Target, a bacterial DUF1330 domain-containing protein: MYEFLVGLDVSDNEVYSDYRAAMKPILTSYGGEFGFDFIVSEVLRSEVDKPINRVFTIRFPDQSVAENFFTDSEYLKVKEQLFDTAVSHTTIISSYNKEV

Starting design, a 94-residue minibinder: GKTEIELKLKQKSSTQLIDFAKSAMSAKSANKDEEDEKDGMTFKDENGETFGAAIARFRDPKGNLFEIAVKLSKDKDGNYILEFRLIFRKAKHH

Predicted starting complex, target first:
Amino acid sequence: MYEFLVGLDVSDNEVYSDYRAAMKPILTSYGGEFGFDFIVSEVLRSEVDKPINRVFTIRFPDQSVAENFFTDSEYLKVKEQLFDTAVSHTTIISSYNKEV
Amino acid sequence: GKTEIELKLKQKSSTQLIDFAKSAMSAKSANKDEEDEKDGMTFKDENGETFGAAIARFRDPKGNLFEIAVKLSKDKDGNYILEFRLIFRKAKHH
């Protein structure tokens, strides 16, 4: 699997929850899945200027599938309607191959 | 150059934090897959308590160093705290 560790600055938790629900079937259709998902209680140190109050993992069968997902028209529609409203900033902390 | 991020993740249960810590210690680039520079660990809980810390270092093909460190603890209110640190350092030139 190809996995991303992502930090977010979530400004609207209810809309973000709606985003997760709307995005899940689209993600599943690509063989992808959401993984760990934590509220950040404190940022002890960061060289990223933007806040991070949530971290999560998202994974795909491979990097090529991830690229197709992020350009999918239904994904982009849900992102524009919900994610962009709920999230002020996105930080890709890391991405890597992960053995299942 | 050096890039660093360090976070505290707090939960009432240890399960998700321990699973994440184990996953983070095993997550690697395709170019580095051994835990040759891994040190520490333990964890446990589910009322077997214990805890601990761990660090793993690996290099990418360009020689850059990646360091992942985790530390599990419990605060006085009984919440579990996972400190997570990721460091990236550029390789030195010869």

The site consists mostly of β-strands. The binder's first strand pairs with the target's backbone between Ser41 and Glu47, while its first helix covers target Leu5, Phe36 and Phe38. All structures and outcomes here are computed rather than measured, each effect reflecting how a modelled interface is rated. Every swap is made in the binder, on the running best, which is initially the starting design.

## Trial 1

What does p.Leu7Gln do in the first strand?

Prediction: The variant ranks far below the running best. Binder Leu7 rests against target Val40 and Val43, whereas the glutamine variant cannot be placed reliably. A polar amide probably suits this nonpolar patch poorly.

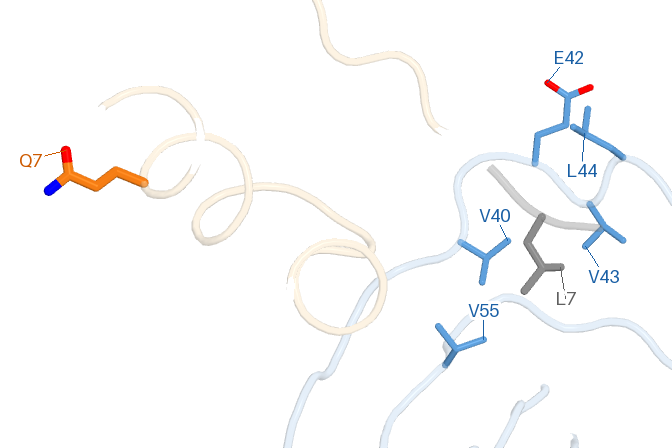
p.Leu7Gln overlaid on the earlier pose, with the old side chain gray, the new one orange and target residues, including Val40 and Val43, blue. The close-ups each come from a single predicted structure, whose polar contacts are dashed; the discussion ignores those that don't recur across predictions.

## Trial 2

How does p.Leu7Val fare at the same position?

Prediction: It scores about level with the running best. Valine is shorter but still reaches target Val40 and Val43, apparently preserving enough hydrophobic contact. Leucine stays.

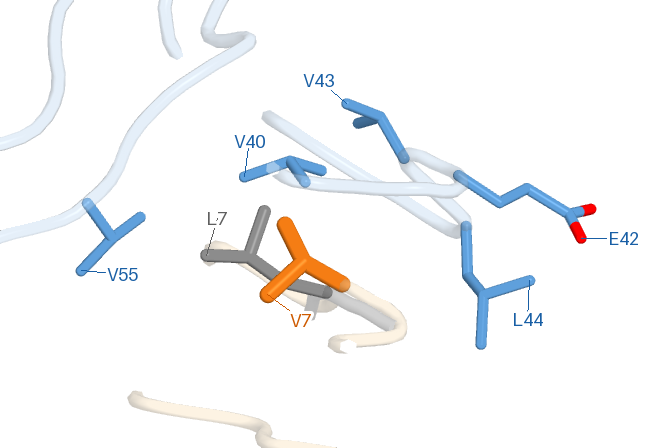
p.Leu7Val beside target Val40, Val43 and Val55.

## Trial 3

What follows from p.Leu9Tyr, further along the strand?

Prediction: Predicted binding is weaker. Binder Leu9 sits among target Phe38, Val40 and Val55, and with tyrosine the pose becomes uncertain. The larger ring and its hydroxyl may not fit there.

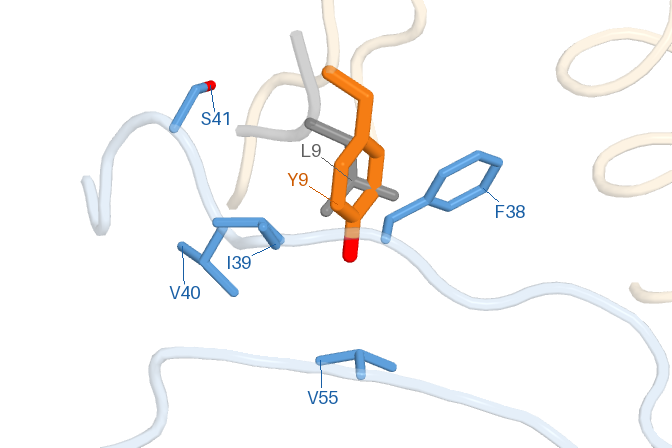
p.Leu9Tyr with target Phe38, Val40 and Val55.

## Trial 4

Where does p.Leu7Met rank?

Prediction: It roughly ties with the running best and is not kept. Flexible, nonpolar methionine retains target Val40 and trades Val43 for Val55. Contacts also shift elsewhere, without net benefit.

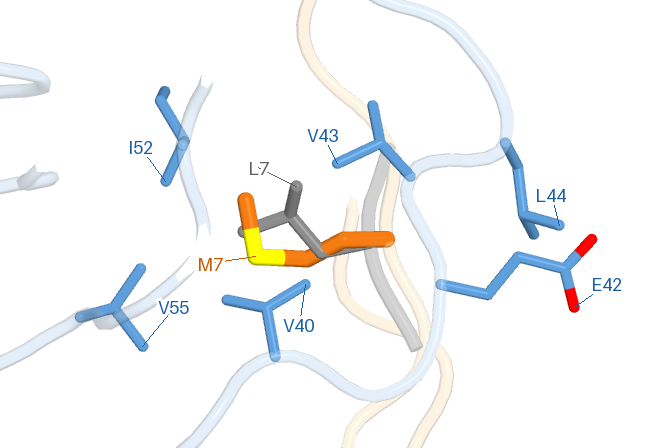
p.Leu7Met near target Val40, Val43 and Val55.

## Trial 5

What happens when p.Leu9Gln accompanies p.Leu17Tyr in the first helix?

Prediction: The pair scores far below the running best. Both leucines touch target Phe38, and the variant has no dependable pose. Adding polar groups to this hydrophobic region is a plausible cause, though neither swap is tested alone.

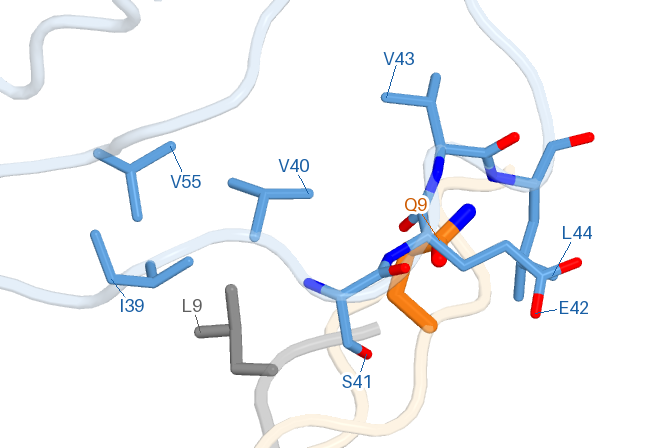
p.Leu9Gln overlaid on the earlier pose, with target Val40 and Val55.

## Trial 6

Does p.Asp36Pro, in a loop, alter the ranking?

Prediction: The ranking is essentially unchanged, so aspartate stays. Neither residue makes lasting contact with the target, and the loop seems to accommodate proline's restricted backbone.

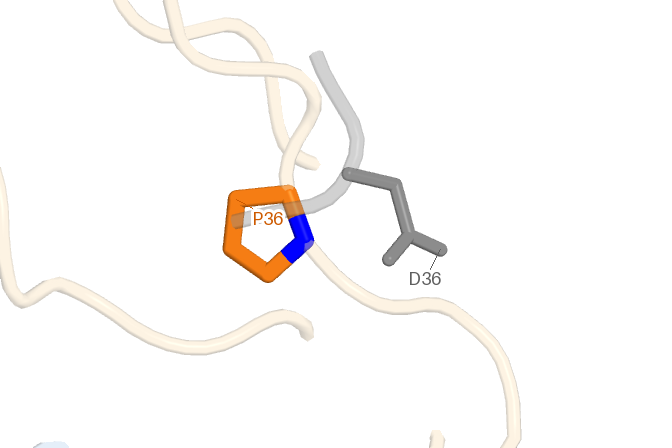
p.Asp36Pro, with the old binder overlaid on the new pose and no target residue close enough to draw.

## Trial 7

How do p.Gln11Val and p.Glu83Thr fare together?

Prediction: They rank lower. Binder Gln11 meets target Phe38, and binder Glu83, in the fifth strand, meets target Leu44. The shorter replacements may lose that reach, but the variant's placement is uncertain and their effects cannot be separated.

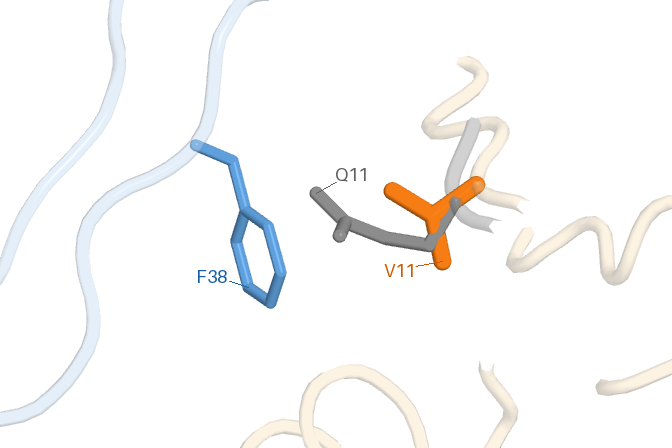
p.Gln11Val beside target Phe38.

## Trial 8

What is the effect of p.Leu7Arg?

Prediction: Predicted binding is much weaker, and no reliable pose emerges. Taking leucine's place against target Val40 and Val43 would probably bury a charge, at a high cost in lost hydration.

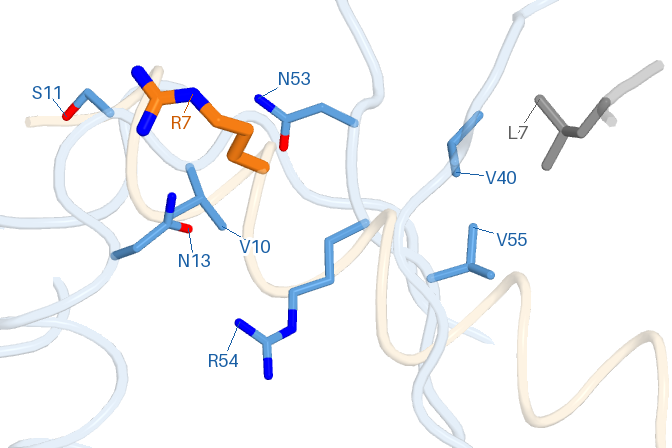
p.Leu7Arg overlaid on the earlier pose, with target Val40, Arg54 and Val55.

## Trial 9

How does p.Lys8Arg compare with the running best?

Prediction: The two score alike, and lysine stays. Arginine keeps the salt bridge to target Glu42 and the backbone hydrogen bonds to Ser41 and Glu42, so either positive side chain seems to serve.

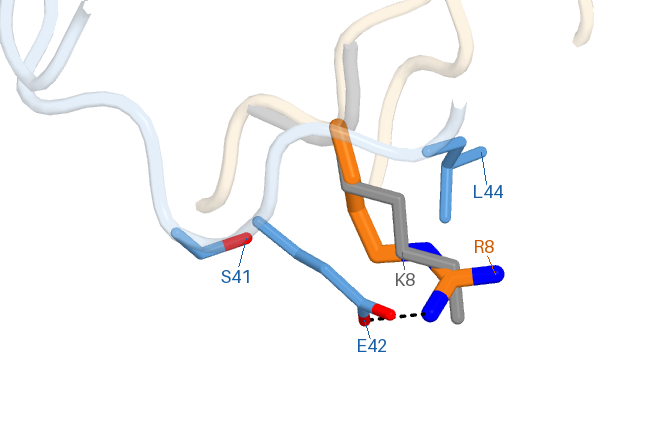
p.Lys8Arg with target Ser41, Glu42 and Leu44.

## Trial 10

What does p.Phe88Thr do in the fifth strand?

Prediction: It ranks higher and becomes the running best. A large aromatic residue gives way to a small polar one that favors strands. Neither touches the target consistently, so the contacts do not explain the gain.

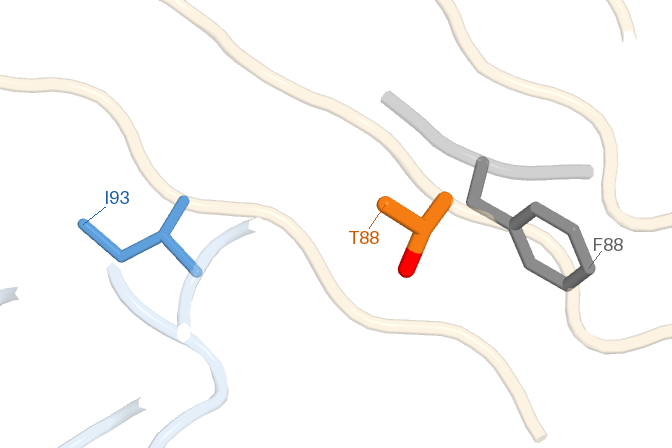
p.Phe88Thr with target Ile93.

## Trial 11

What comes of p.Leu86Val on that same strand?

Prediction: Predicted binding is much stronger, and the swap is carried forward. Both side chains lie against target Ile93, but the smaller, β-branched valine may let the surfaces settle together more easily. Binder Ile5 and Ala27 pick up contacts with target Ile52 and Tyr96, respectively, and binder Lys28 forms a backbone hydrogen bond with target Asn97. Some contact with target Ser41 and Glu47 is lost.

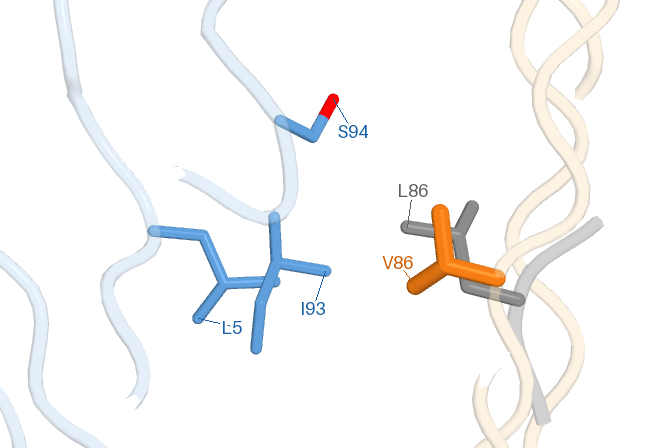
p.Leu86Val with target Leu5, Ile93 and Ser94.

## Trial 12

Where does p.Ala53Ser, in the third strand, rank?

Prediction: It sits about even with the running best and is set aside. With or without the added hydroxyl, this position has no persistent partner on the target.

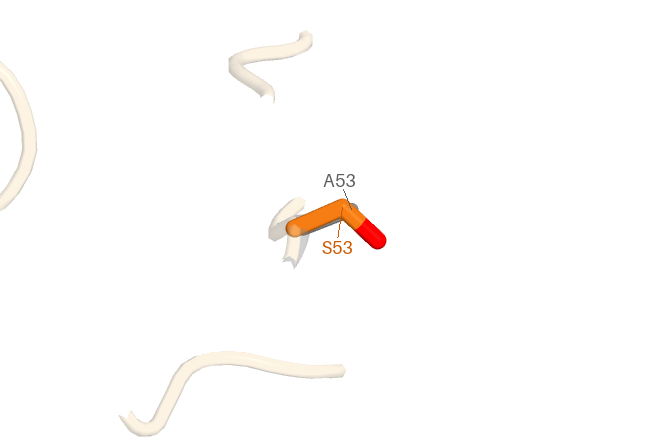
p.Ala53Ser, with no target residue near enough to show.

## Trial 13

What happens with p.Asp19Ala in the first helix?

Prediction: Predicted binding holds steady, and aspartate remains. Alanine also touches target Phe36, suggesting that the carboxylate adds little there.

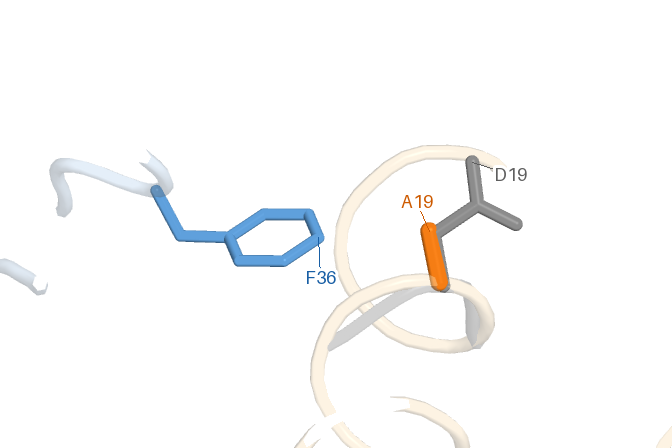
p.Asp19Ala beside target Phe36.

## Trial 14

How does p.Leu7Val fare alongside the loop swap p.Pro61Val?

Prediction: The pair scores below the running best. Binder Val7 keeps target Val40 and Val43, but where binder Pro61 rests against target Tyr2 and Gln63, valine only grazes Gln63. Since p.Leu7Val alone is neutral on the starting design, losing proline is the likelier cause.

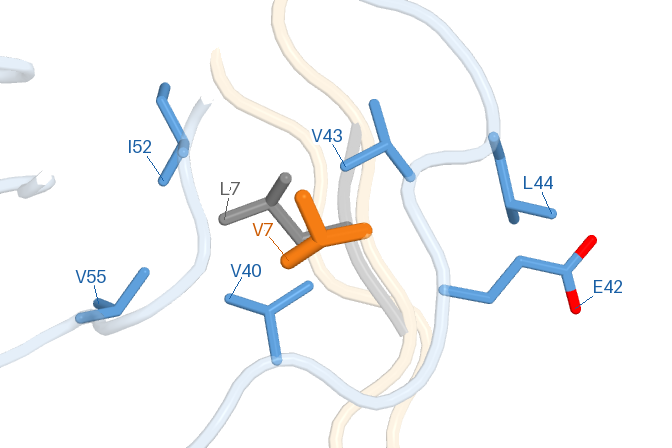
p.Leu7Val with target Val40, Val43 and Ile52.

## Trial 15

What does p.Asp36Glu do in its loop?

Prediction: It ranks lower, although neither residue steadily engages the target. Binder Glu4 comes close to the like-charged target Glu47, but the contacts offer no clear explanation.

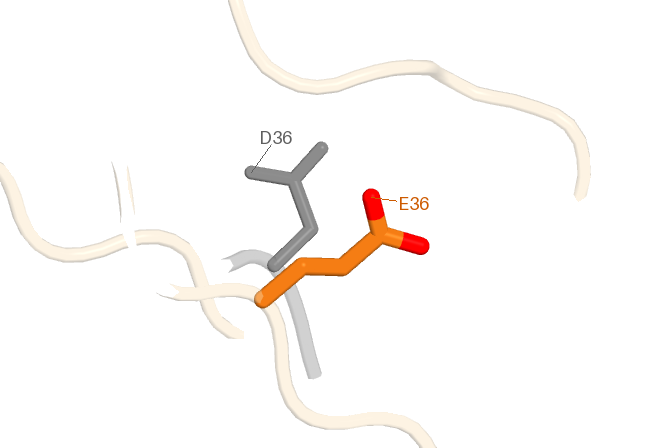
p.Asp36Glu, with no target residue within drawing range.

## Trial 16

How does p.Leu17Val score in the first helix?

Prediction: It roughly matches the running best and is not adopted. Valine still meets target Phe38, so a smaller nonpolar side chain appears sufficient.

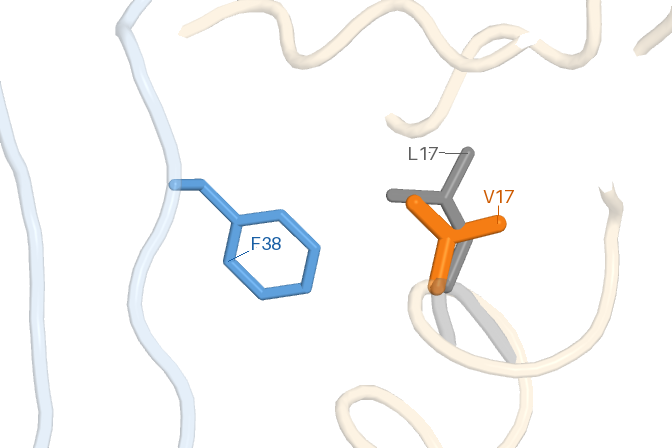
p.Leu17Val beside target Phe38.

## Trial 17

What results from combining p.Phe20Leu and p.Pro61Ile?

Prediction: Predicted binding is weaker. In the helix, binder Phe20 spans target Leu5, Phe36 and Phe38, whereas leucine misses Leu5. Binder Ile61 keeps target Tyr2 but leaves Gln63 for Ser95 and Tyr96. The cost could lie in losing the aromatic ring's reach, proline's rigidity or both.

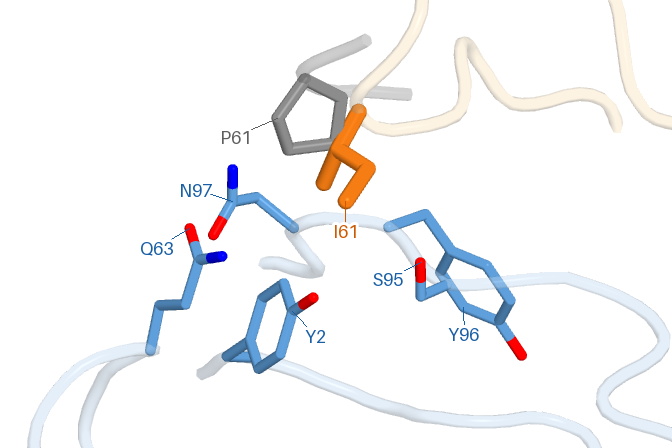
p.Pro61Ile with target Tyr2, Gln63, Ser95 and Tyr96.

## Trial 18

How do p.Lys38Leu and p.Phe66Val, in the second and fourth strands, fare together?

Prediction: The variant scores above the running best and replaces it. Binder position 38 has no stable target contact either way, and binder Val66 only brushes target Ser94, which the phenylalanine lies against. Binder Leu7 gains target Val55. Reduced bulk may improve the fit, but neither swap can be credited alone. Binder Glu4 again nears target Glu47, so that repulsion is a doubtful explanation for trial 15.

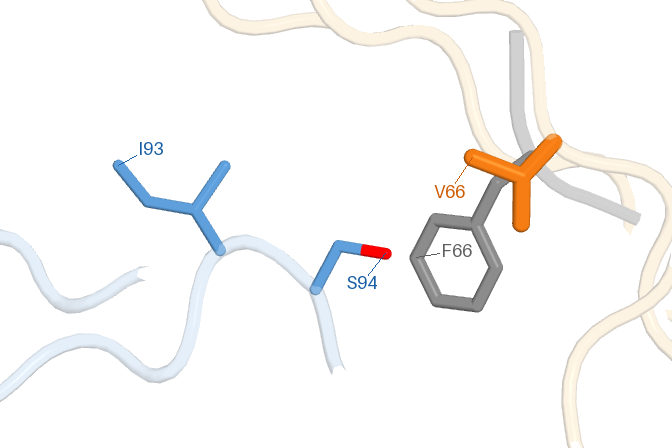
p.Phe66Val with target Ile93 and Ser94.

## The overall best

The best design carries p.Lys38Leu, p.Phe66Val, p.Leu86Val and p.Phe88Thr. It ranks far above the start, and its interface is modelled with confidence.

Final sequence: GKTEIELKLKQKSSTQLIDFAKSAMSAKSANKDEEDELDGMTFKDENGETFGAAIARFRDPKGNLVEIAVKLSKDKDGNYILEFRVITRKAKHH

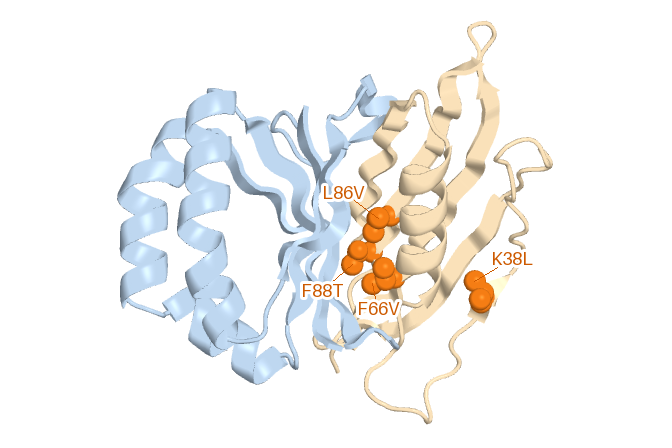
The final complex, with the target pale blue, the binder pale orange and side chains that differ from the start as orange spheres.

The predictions favor a binder strand that pairs with the target's backbone through positions 4, 6 and 8, with lysine or arginine at 8 facing target Glu42. Near target Val40, they favor leucine, valine or methionine at binder position 7 and leucine at 9. In the helix, leucine or valine at 17 suits target Phe38, and Phe20 reaches target Leu5. Binder Phe20, Pro61, Gln11 and Glu83 seem worth keeping, although that evidence comes from paired swaps.

Near target Ile93, the predictions favor smaller, β-branched binder residues, above all Val86 and also Thr88, with Leu38 and Val66 supported only as a pair. They disfavor glutamine or arginine at binder position 7, tyrosine at 9, polar replacements at 9 and 17 together, and glutamate at 36.